A glycine sits at the very tip of the target, the molybdopterin synthase sulfur carrier subunit, ending a tail that offers a binder plenty of backbone and only small side chains. In the cell, this glycine carries sulfur for making the molybdenum cofactor.

The target sequence: MKIELKFFASVREALGVASETVTVPDGVATVGDVRAWLRARGGAWADTLAEGRALRMACNHTMTDAGTRITEGCEVAFFPPVTGG

Our starting binder, a nanobody: QVQLVESGGGLVQTGDSLRLSCAASGRTFSISFMGWFRQAPGKERELVAAIIVADDYPYYADFAKGRFTISRDNAKNMLYLRMSSLKPEDTAVYYCAASTSDDGFQEGSEDDYWGQGTQVTVSS

Co-folded model of the target and the binder:
Amino acid sequence: MKIELKFFASVREALGVASETVTVPDGVATVGDVRAWLRARGGAWADTLAEGRALRMACNHTMTDAGTRITEGCEVAFFPPVTGG
Amino acid sequence: QVQLVESGGGLVQTGDSLRLSCAASGRTFSISFMGWFRQAPGKERELVAAIIVADDYPYYADFAKGRFTISRDNAKNMLYLRMSSLKPEDTAVYYCAASTSDDGFQEGSEDDYWGQGTQVTVSS
């Protein structure tokens, strides 16, 4: 499955990457799976995308959570948190 | 150092459209995130939509997707929220918000700035 990755703001700065097109392996089915798969790259990826780190995720410009399923050609974005107050 | 003033709220009927405006002033060059939040009586304030300013990248809460459009006029320091297909559950006070932090909006942060809010009421 091919997807588009986007990284914004302090996440982009920490990773040194703004965007990337990837083919995810079989078994990577959700936004949370994508985050874990990227974390396995190690280094800045492990630190920035660490499970306990507060991040916002969006799929096709809609805020989402780790359980949301990805689809062919979707855009998955990672950026700093947005709180409601 | 940033002031935000919302306008455009009011009473409308189910199915109507409404555009909210937010005028930003002060140290607007330092704004990294701008957005709209809403708070219904007895509920926590929740994100509606926001823009990551440097990238002109909009993003939306799930309930807003397909019905609401956030936009910005950089030259005028204006933020807009066009709301269509309004429902009674969209009734809330809508707040314009800005953050000067590259780490986004953070509860209690001195980098977060809020307008006073504008009431939107959607009758059935």

Every complex here is modelled and every outcome computed, with nothing measured. Residues are numbered sequentially along each chain, not by an antibody scheme.

At the start, the binder's CDR2 loop covers a patch formed by target Phe8, His61, Met63, Ala77 and Phe79. CDR1 touches target Ala9 and Pro80, while CDR3 meets target Ser10 and joins the framework in holding the tail.

## Mutant 1: F105L

Binder Phe105, in CDR3, rests on target Val82 and shares a backbone hydrogen bond with Pro81. Is F105L harmful or helpful to the complex?

Prediction: Neither; it is roughly neutral.

Leucine still touches target Val82, but the backbone bond goes, and other contacts shift around the interface. An aromatic ring seems dispensable here. We keep the starting design.

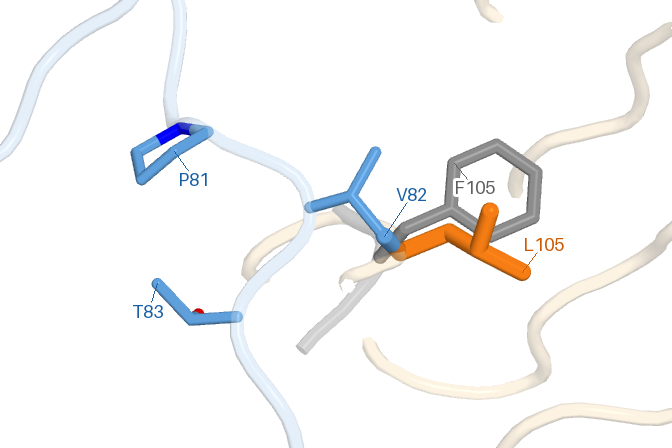
F105L beside target Pro81, Val82 and Thr83, with the old side chain gray, the new one orange and target residues blue. Here and below, any dashes link polar atoms that lie close in one sampled model; some don't hold up in repeat predictions, and the text doesn't count them.

## Mutant 2: E107D

Binder Glu107, also in CDR3, hydrogen-bonds through its backbone to target Thr83. What happens to binding in the E107D mutant?

Prediction: It likely stays put.

Aspartate keeps the bond and adds a contact with target Gly85. Preserving both the charge and the backbone bond may be why little changes. The replacement is not adopted here.

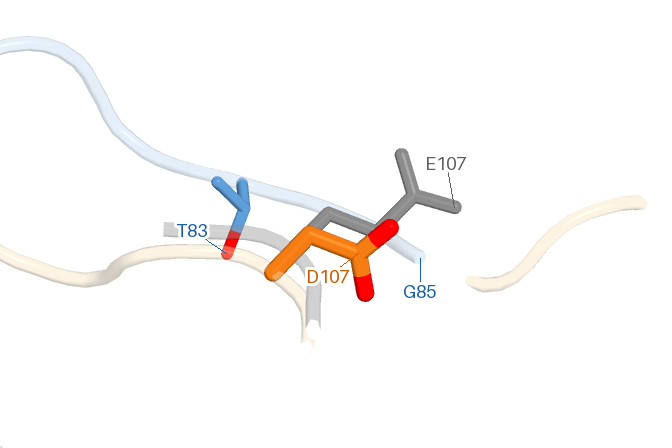
E107D with target Thr83 and Gly85.

## Mutant 3: D103V

In CDR3, binder Asp103 hydrogen-bonds to target Ser10. True or false: D103V would boost affinity.

Prediction: False; computed affinity goes down.

Valine's side chain cannot hydrogen-bond, and it only grazes target Ser10, Pro80 and Pro81. Binder Asp102 also loses part of its hold on target Ala9 and Ser10, suggesting that Asp103 steadies this stretch of loop. The aspartate stays.

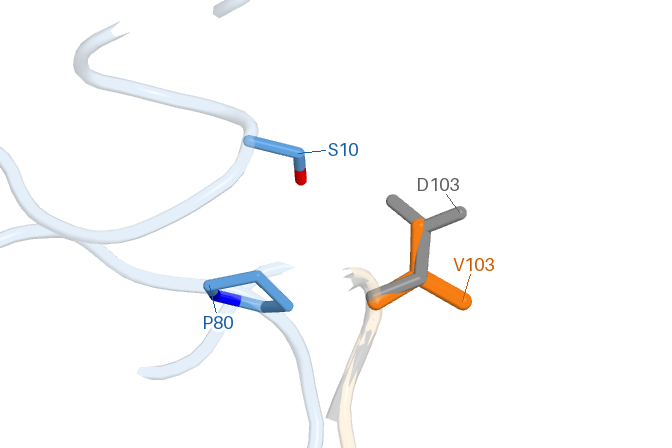
D103V with target Ser10 and Pro80.

## Mutant 4: I52E and P58I

In CDR2, binder Ile52 lies against target Phe8 and Phe79, while binder Pro58 touches target His61 and bonds to it through the backbone. Do I52E and P58I leave affinity intact?

Prediction: No, expected affinity drops sharply.

The model yields no reliable arrangement of the pair. Placing a charge against two phenylalanines is plausibly costly, as is losing proline's rigidity, but we cannot separate the effects. Both replacements are discarded.

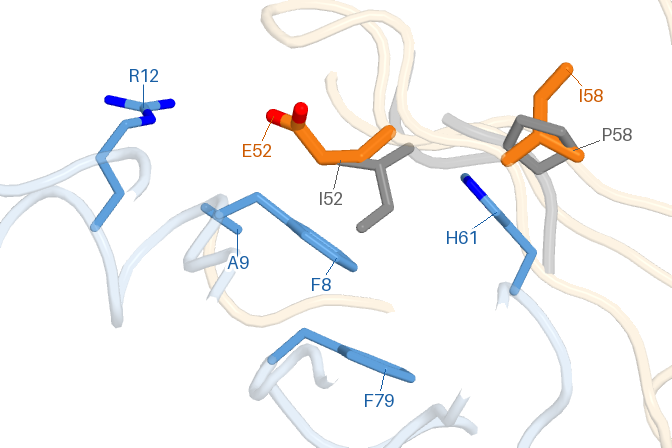
I52E and P58I with target Phe8, Ala9, Arg12, His61 and Phe79.

## Mutant 5: Y57F and F105Q

Binder Tyr57, in CDR2, contacts target Phe8, His61 and Ala77 and hydrogen-bonds to Glu75. Binder Phe105 holds target Pro81 and Val82. Is Y57F with F105Q harmful or helpful?

Prediction: Very harmful.

No trustworthy pose emerges. The missing hydroxyl at 57, the polar side chain at 105, or both could be responsible. We keep neither.

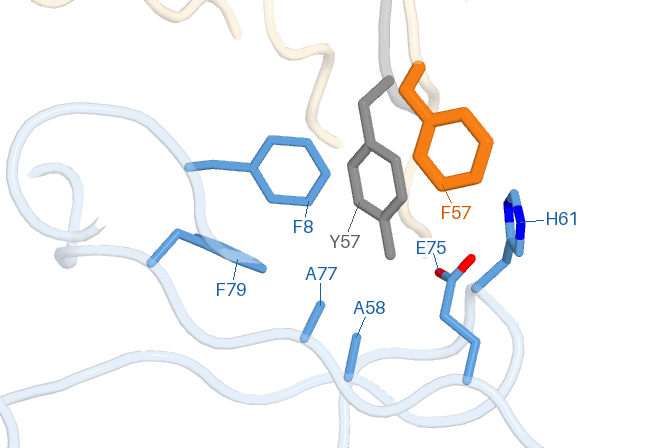
Y57F with target Phe8, Ala58, His61, Glu75, Ala77 and Phe79.

## Mutant 6: Y59S and E107D

Binder Tyr59, in CDR2, spans target Met63, Phe79 and Val82, and binder Glu107 has its backbone bond to target Thr83. What happens to binding with Y59S and E107D together?

Prediction: It likely goes up by a wide margin.

Binder Ser59 touches only target Met63, and Asp107 trades the bond for contact with target Gly85. In the framework, Trp114 reaches target Gly84, while Phe37 and Lys65 lose contacts. Because E107D alone is neutral, the gain points to Y59S, at least alongside Asp107. Perhaps the rigid tyrosine ring crowds this spot. This becomes the best design so far.

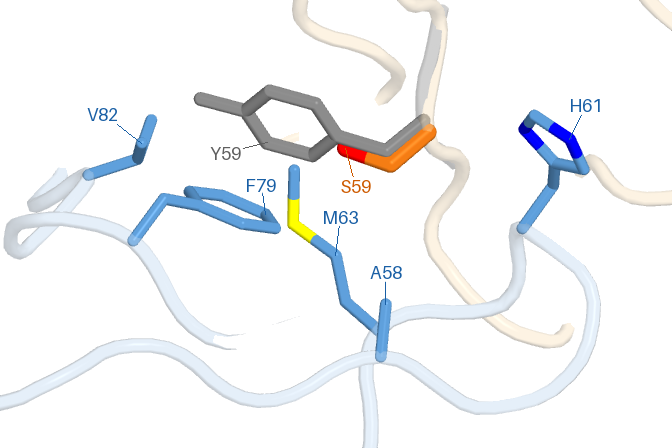
Y59S with target Ala58, His61, Met63, Phe79 and Val82.

## Mutant 7: Y57A and D107K

Binder Tyr57 still meets target Phe8, His61, Glu75 and Ala77, and binder Asp107 touches target Gly85. True or false: Y57A with D107K would boost affinity.

Prediction: False; modelled affinity falls steeply.

The binder's placement is too uncertain to read contacts from. Removing the ring may leave a gap, and reversing the charge may disturb the tail, but neither is tested alone. Both are dropped.

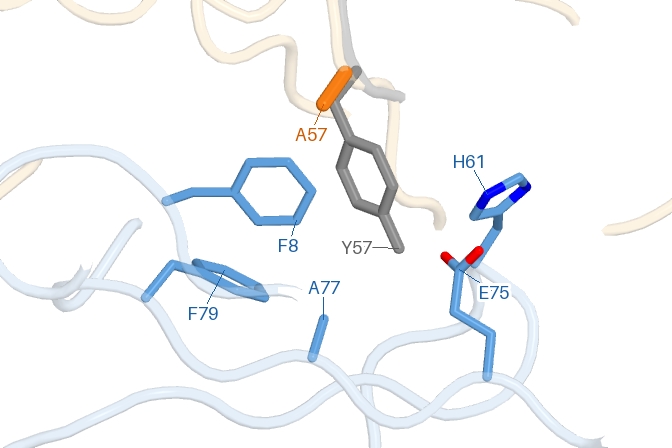
Y57A with target Phe8, His61, Glu75, Ala77 and Phe79.

## Mutant 8: Y57W

Binder Tyr57 offers a ring to target Phe8, His61 and Ala77, and a hydrogen bond to Glu75. Does Y57W leave affinity intact?

Prediction: No, computed affinity actually increases.

Tryptophan keeps all those contacts and also reaches target Phe79. Its broader ring probably covers the patch more fully, while its NH can donate a hydrogen bond as the hydroxyl does. Trp57 joins the best design so far.

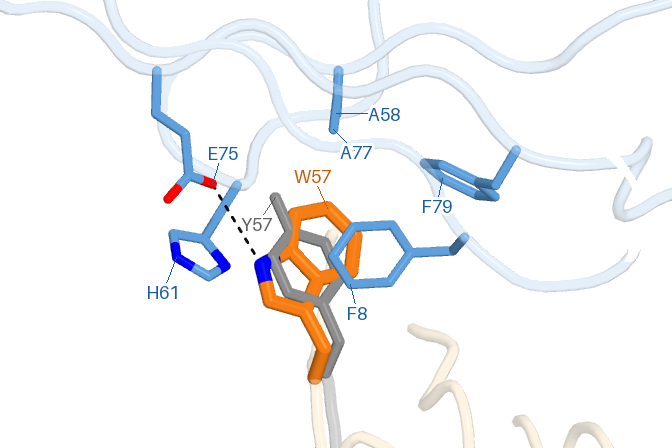
Y57W with target Phe8, Ala58, His61, Glu75, Ala77 and Phe79.

## Mutant 9: F105G and D107I

Binder Phe105 engages target Pro81 and Val82, and binder Asp107 now hydrogen-bonds to target Thr83. Is F105G with D107I harmful or helpful?

Prediction: Strongly harmful.

Neither new residue keeps a stable contact with the target. The framework loses some tail contacts and gains another, and binder Trp57 loses its bond to target Glu75. Together the replacements appear to release CDR3 from the tail, and we leave them behind.

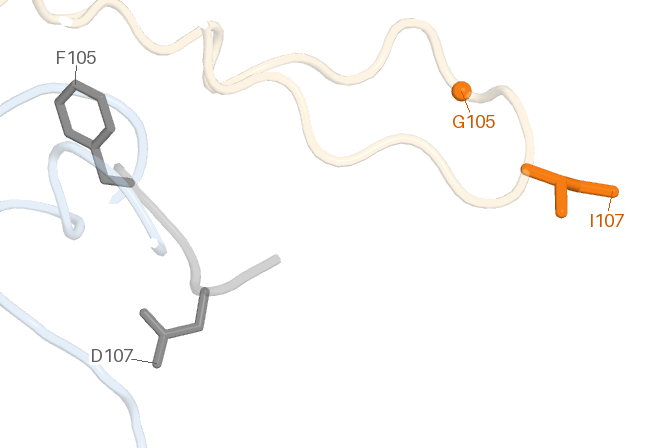
F105G and D107I, with the old binder laid onto the new pose and no target residue near enough to draw.

## Mutant 10: S59M

Binder Ser59 touches just target Met63. What happens to binding in the S59M mutant?

Prediction: It likely stays about the same.

Methionine reaches target Met63, Phe79 and Val82, as tyrosine does, yet the added contacts bring no clear benefit. A flexible chain may fit where a stiff ring sits awkwardly. Serine stays.

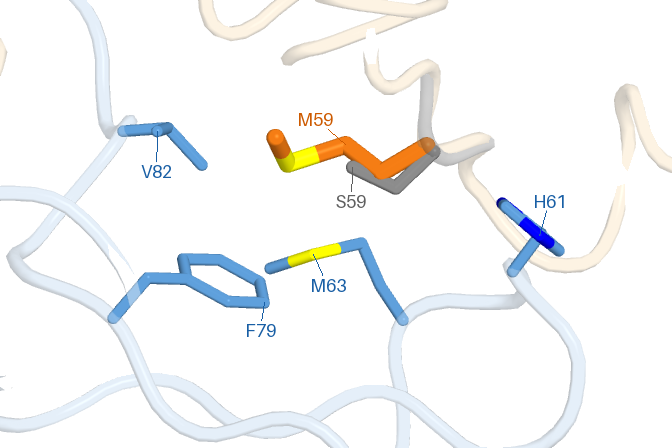
S59M with target His61, Met63, Phe79 and Val82.

## Mutant 11: P58H and G104W

Binder Pro58 rests on and bonds to target His61, while Gly104, in CDR3, just brushes target Pro80 and Pro81. True or false: P58H with G104W would boost affinity.

Prediction: False; expected affinity goes down.

Binder His58 keeps only the backbone bond, and Trp104 lands on target Ala9, Pro80 and Val82. Binder Phe33 shifts from target Ala9 and Pro80 to Val82, and binder Asp102 loses a backbone bond to target Ser10. The tryptophan may displace useful contacts, though the lost proline could matter too. Neither is kept.

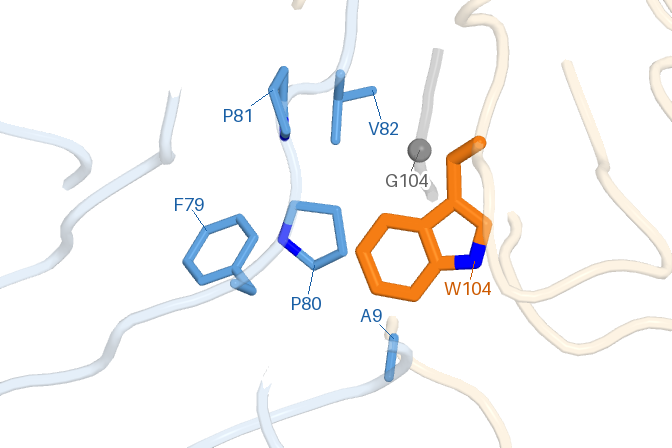
G104W with target Ala9, Phe79, Pro80, Pro81 and Val82.

## Mutant 12: D55L and F105Y

Binder Asp55, in CDR2, touches target Phe8 and forms a salt bridge with Arg12. Binder Phe105 sits at target Pro81 and Val82. Do D55L and F105Y leave affinity intact?

Prediction: No, modelled affinity drops a long way.

There is no dependable pose to inspect. Leucine cannot form the salt bridge, and tyrosine's hydroxyl may be hard to accommodate, so either could contribute. We take neither forward.

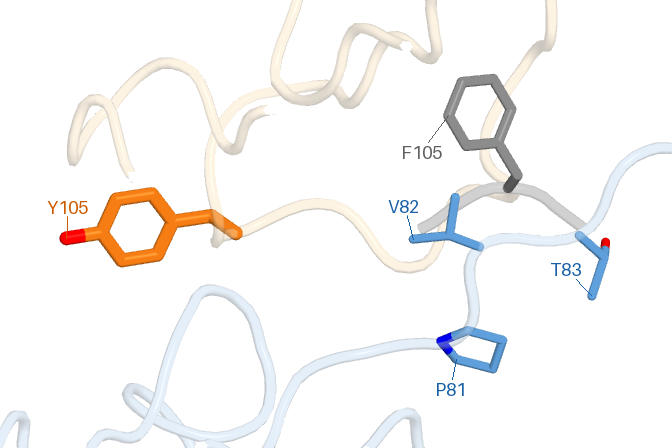
F105Y, with the mutant laid onto the earlier design's pose, beside target Pro81, Val82 and Thr83.

## Mutant 13: G104E

Binder Gly104 makes only glancing contact with target Pro80 and Pro81. Is G104E harmful or helpful?

Prediction: Severely harmful.

Glutamate finds no lasting partner, and binder Asp102 loses its contact with target Ala9 and a backbone bond to Ser10. That bond also disappears in the mutant carrying Trp104, so the loop may need glycine's small size or backbone freedom. Glycine stays.

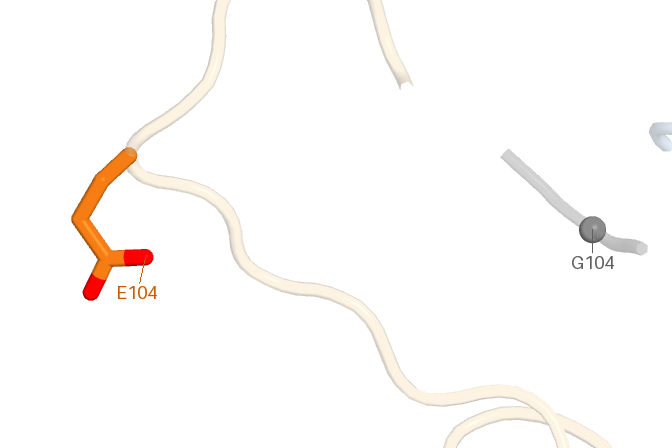
G104E, with the old binder laid onto the new pose and no target residue close enough to show.

## Mutant 14: F105L and D112N

Binder Phe105 still holds target Pro81 and Val82, whereas Asp112, in CDR3, has no consistent target contact. What happens to binding with F105L and D112N?

Prediction: It likely goes up.

Leucine keeps phenylalanine's contacts and adds backbone hydrogen bonding to target Thr83. Binder Phe33 and Phe37 close on target Val82, and binder Gln106 meets target Pro81, while Asn112 stays out of steady contact. The tail seems better seated. F105L is neutral in the starting design and D112N is never tried alone, so neither earns sole credit. Both enter the best design so far.

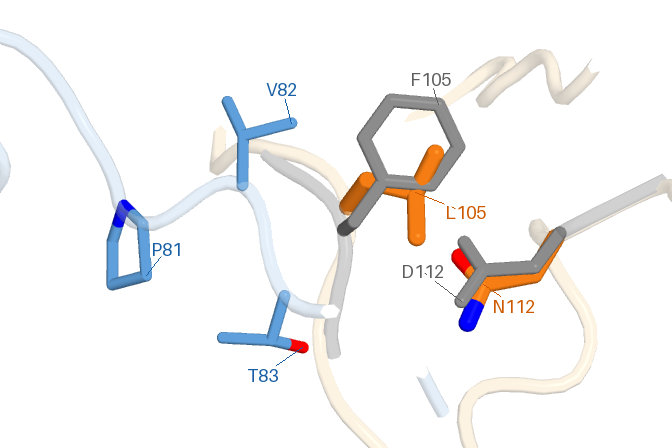
F105L and D112N with target Pro81, Val82 and Thr83.

## Mutant 15: L105R

Binder Leu105 lies on target Val82, its backbone bonded to Pro81 and Thr83. True or false: L105R would boost affinity.

Prediction: False; computed affinity plunges.

Arginine holds none of these contacts. Binder Arg45 loses a bond to target Gly84, and binder Asp102 loosens from target Ala9 and Ser10. A long, charged side chain probably cannot settle against valine, unsettling the loop. Leucine stays.

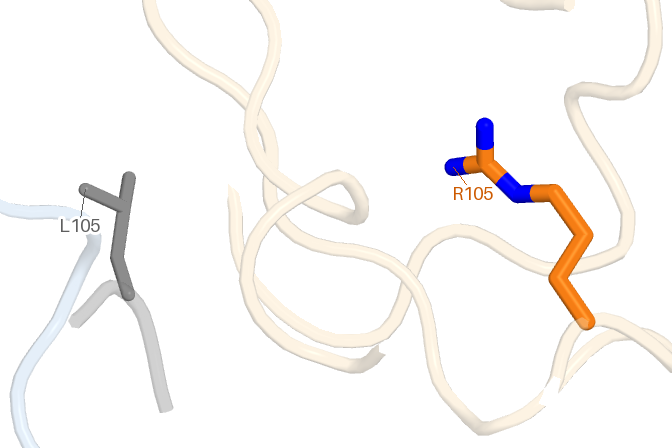
L105R, with the old binder laid onto the new pose and no target residue within drawing range.

## Mutant 16: F33L and D55T

Binder Phe33, in CDR1, contacts target Ala9, Pro80 and Val82. Binder Asp55 touches target Phe8 and pairs with Arg12. Do F33L and D55T leave affinity intact?

Prediction: No, expected affinity drops heavily.

Leucine reaches only target Val82, while threonine skims target Phe8 and forms no salt bridge. Binder Arg45 again loses its bond to target Gly84. Reduced hydrophobic cover and the lost charge pair may both matter. Neither replacement is kept.

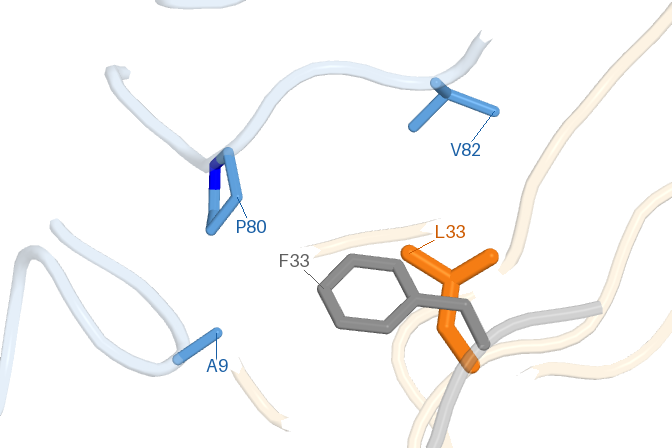
F33L with target Ala9, Pro80 and Val82.

## What does this target want?

The overall best is mutant 14, carrying Y57W, Y59S, F105L, E107D and D112N. It is predicted to bind far better than the start, with a confidently modelled interface.

Its sequence: QVQLVESGGGLVQTGDSLRLSCAASGRTFSISFMGWFRQAPGKERELVAAIIVADDWPSYADFAKGRFTISRDNAKNMLYLRMSSLKPEDTAVYYCAASTSDDGLQDGSEDNYWGQGTQVTVSS

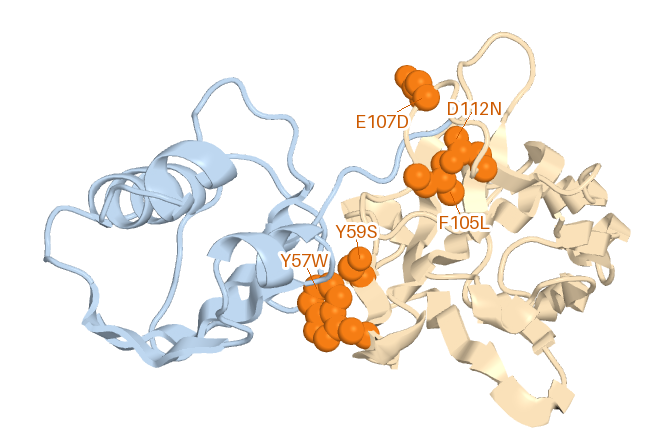
The whole final complex, with the target pale blue, the binder pale orange and side chains that differ from the start as orange spheres.

Over target Phe8 and Phe79, the predictions favor a broad aromatic at binder position 57 that can also hydrogen-bond to target Glu75, with tryptophan the best tried. At binder position 59, they prefer serine or flexible methionine to tyrosine. They also support keeping binder Phe33, Ile52 and Pro58 for hydrophobic contact and Asp55 opposite target Arg12, although that evidence comes from paired replacements.

Along the tail, the predictions favor a nonpolar residue at binder position 105, leucine or phenylalanine, against target Val82, with backbone hydrogen bonding alongside. An acidic residue suits binder position 107, and framework Phe37, Arg45, Leu47 and Trp114 complete the hold. Near target Ser10, they favor retaining binder Asp102, Asp103 and Gly104.

They argue against valine at binder position 103, a large or charged side chain at 104, and arginine at 105. Added contacts alone do not promise better predicted binding, particularly when they come at the expense of CDR3's backbone hydrogen bonds.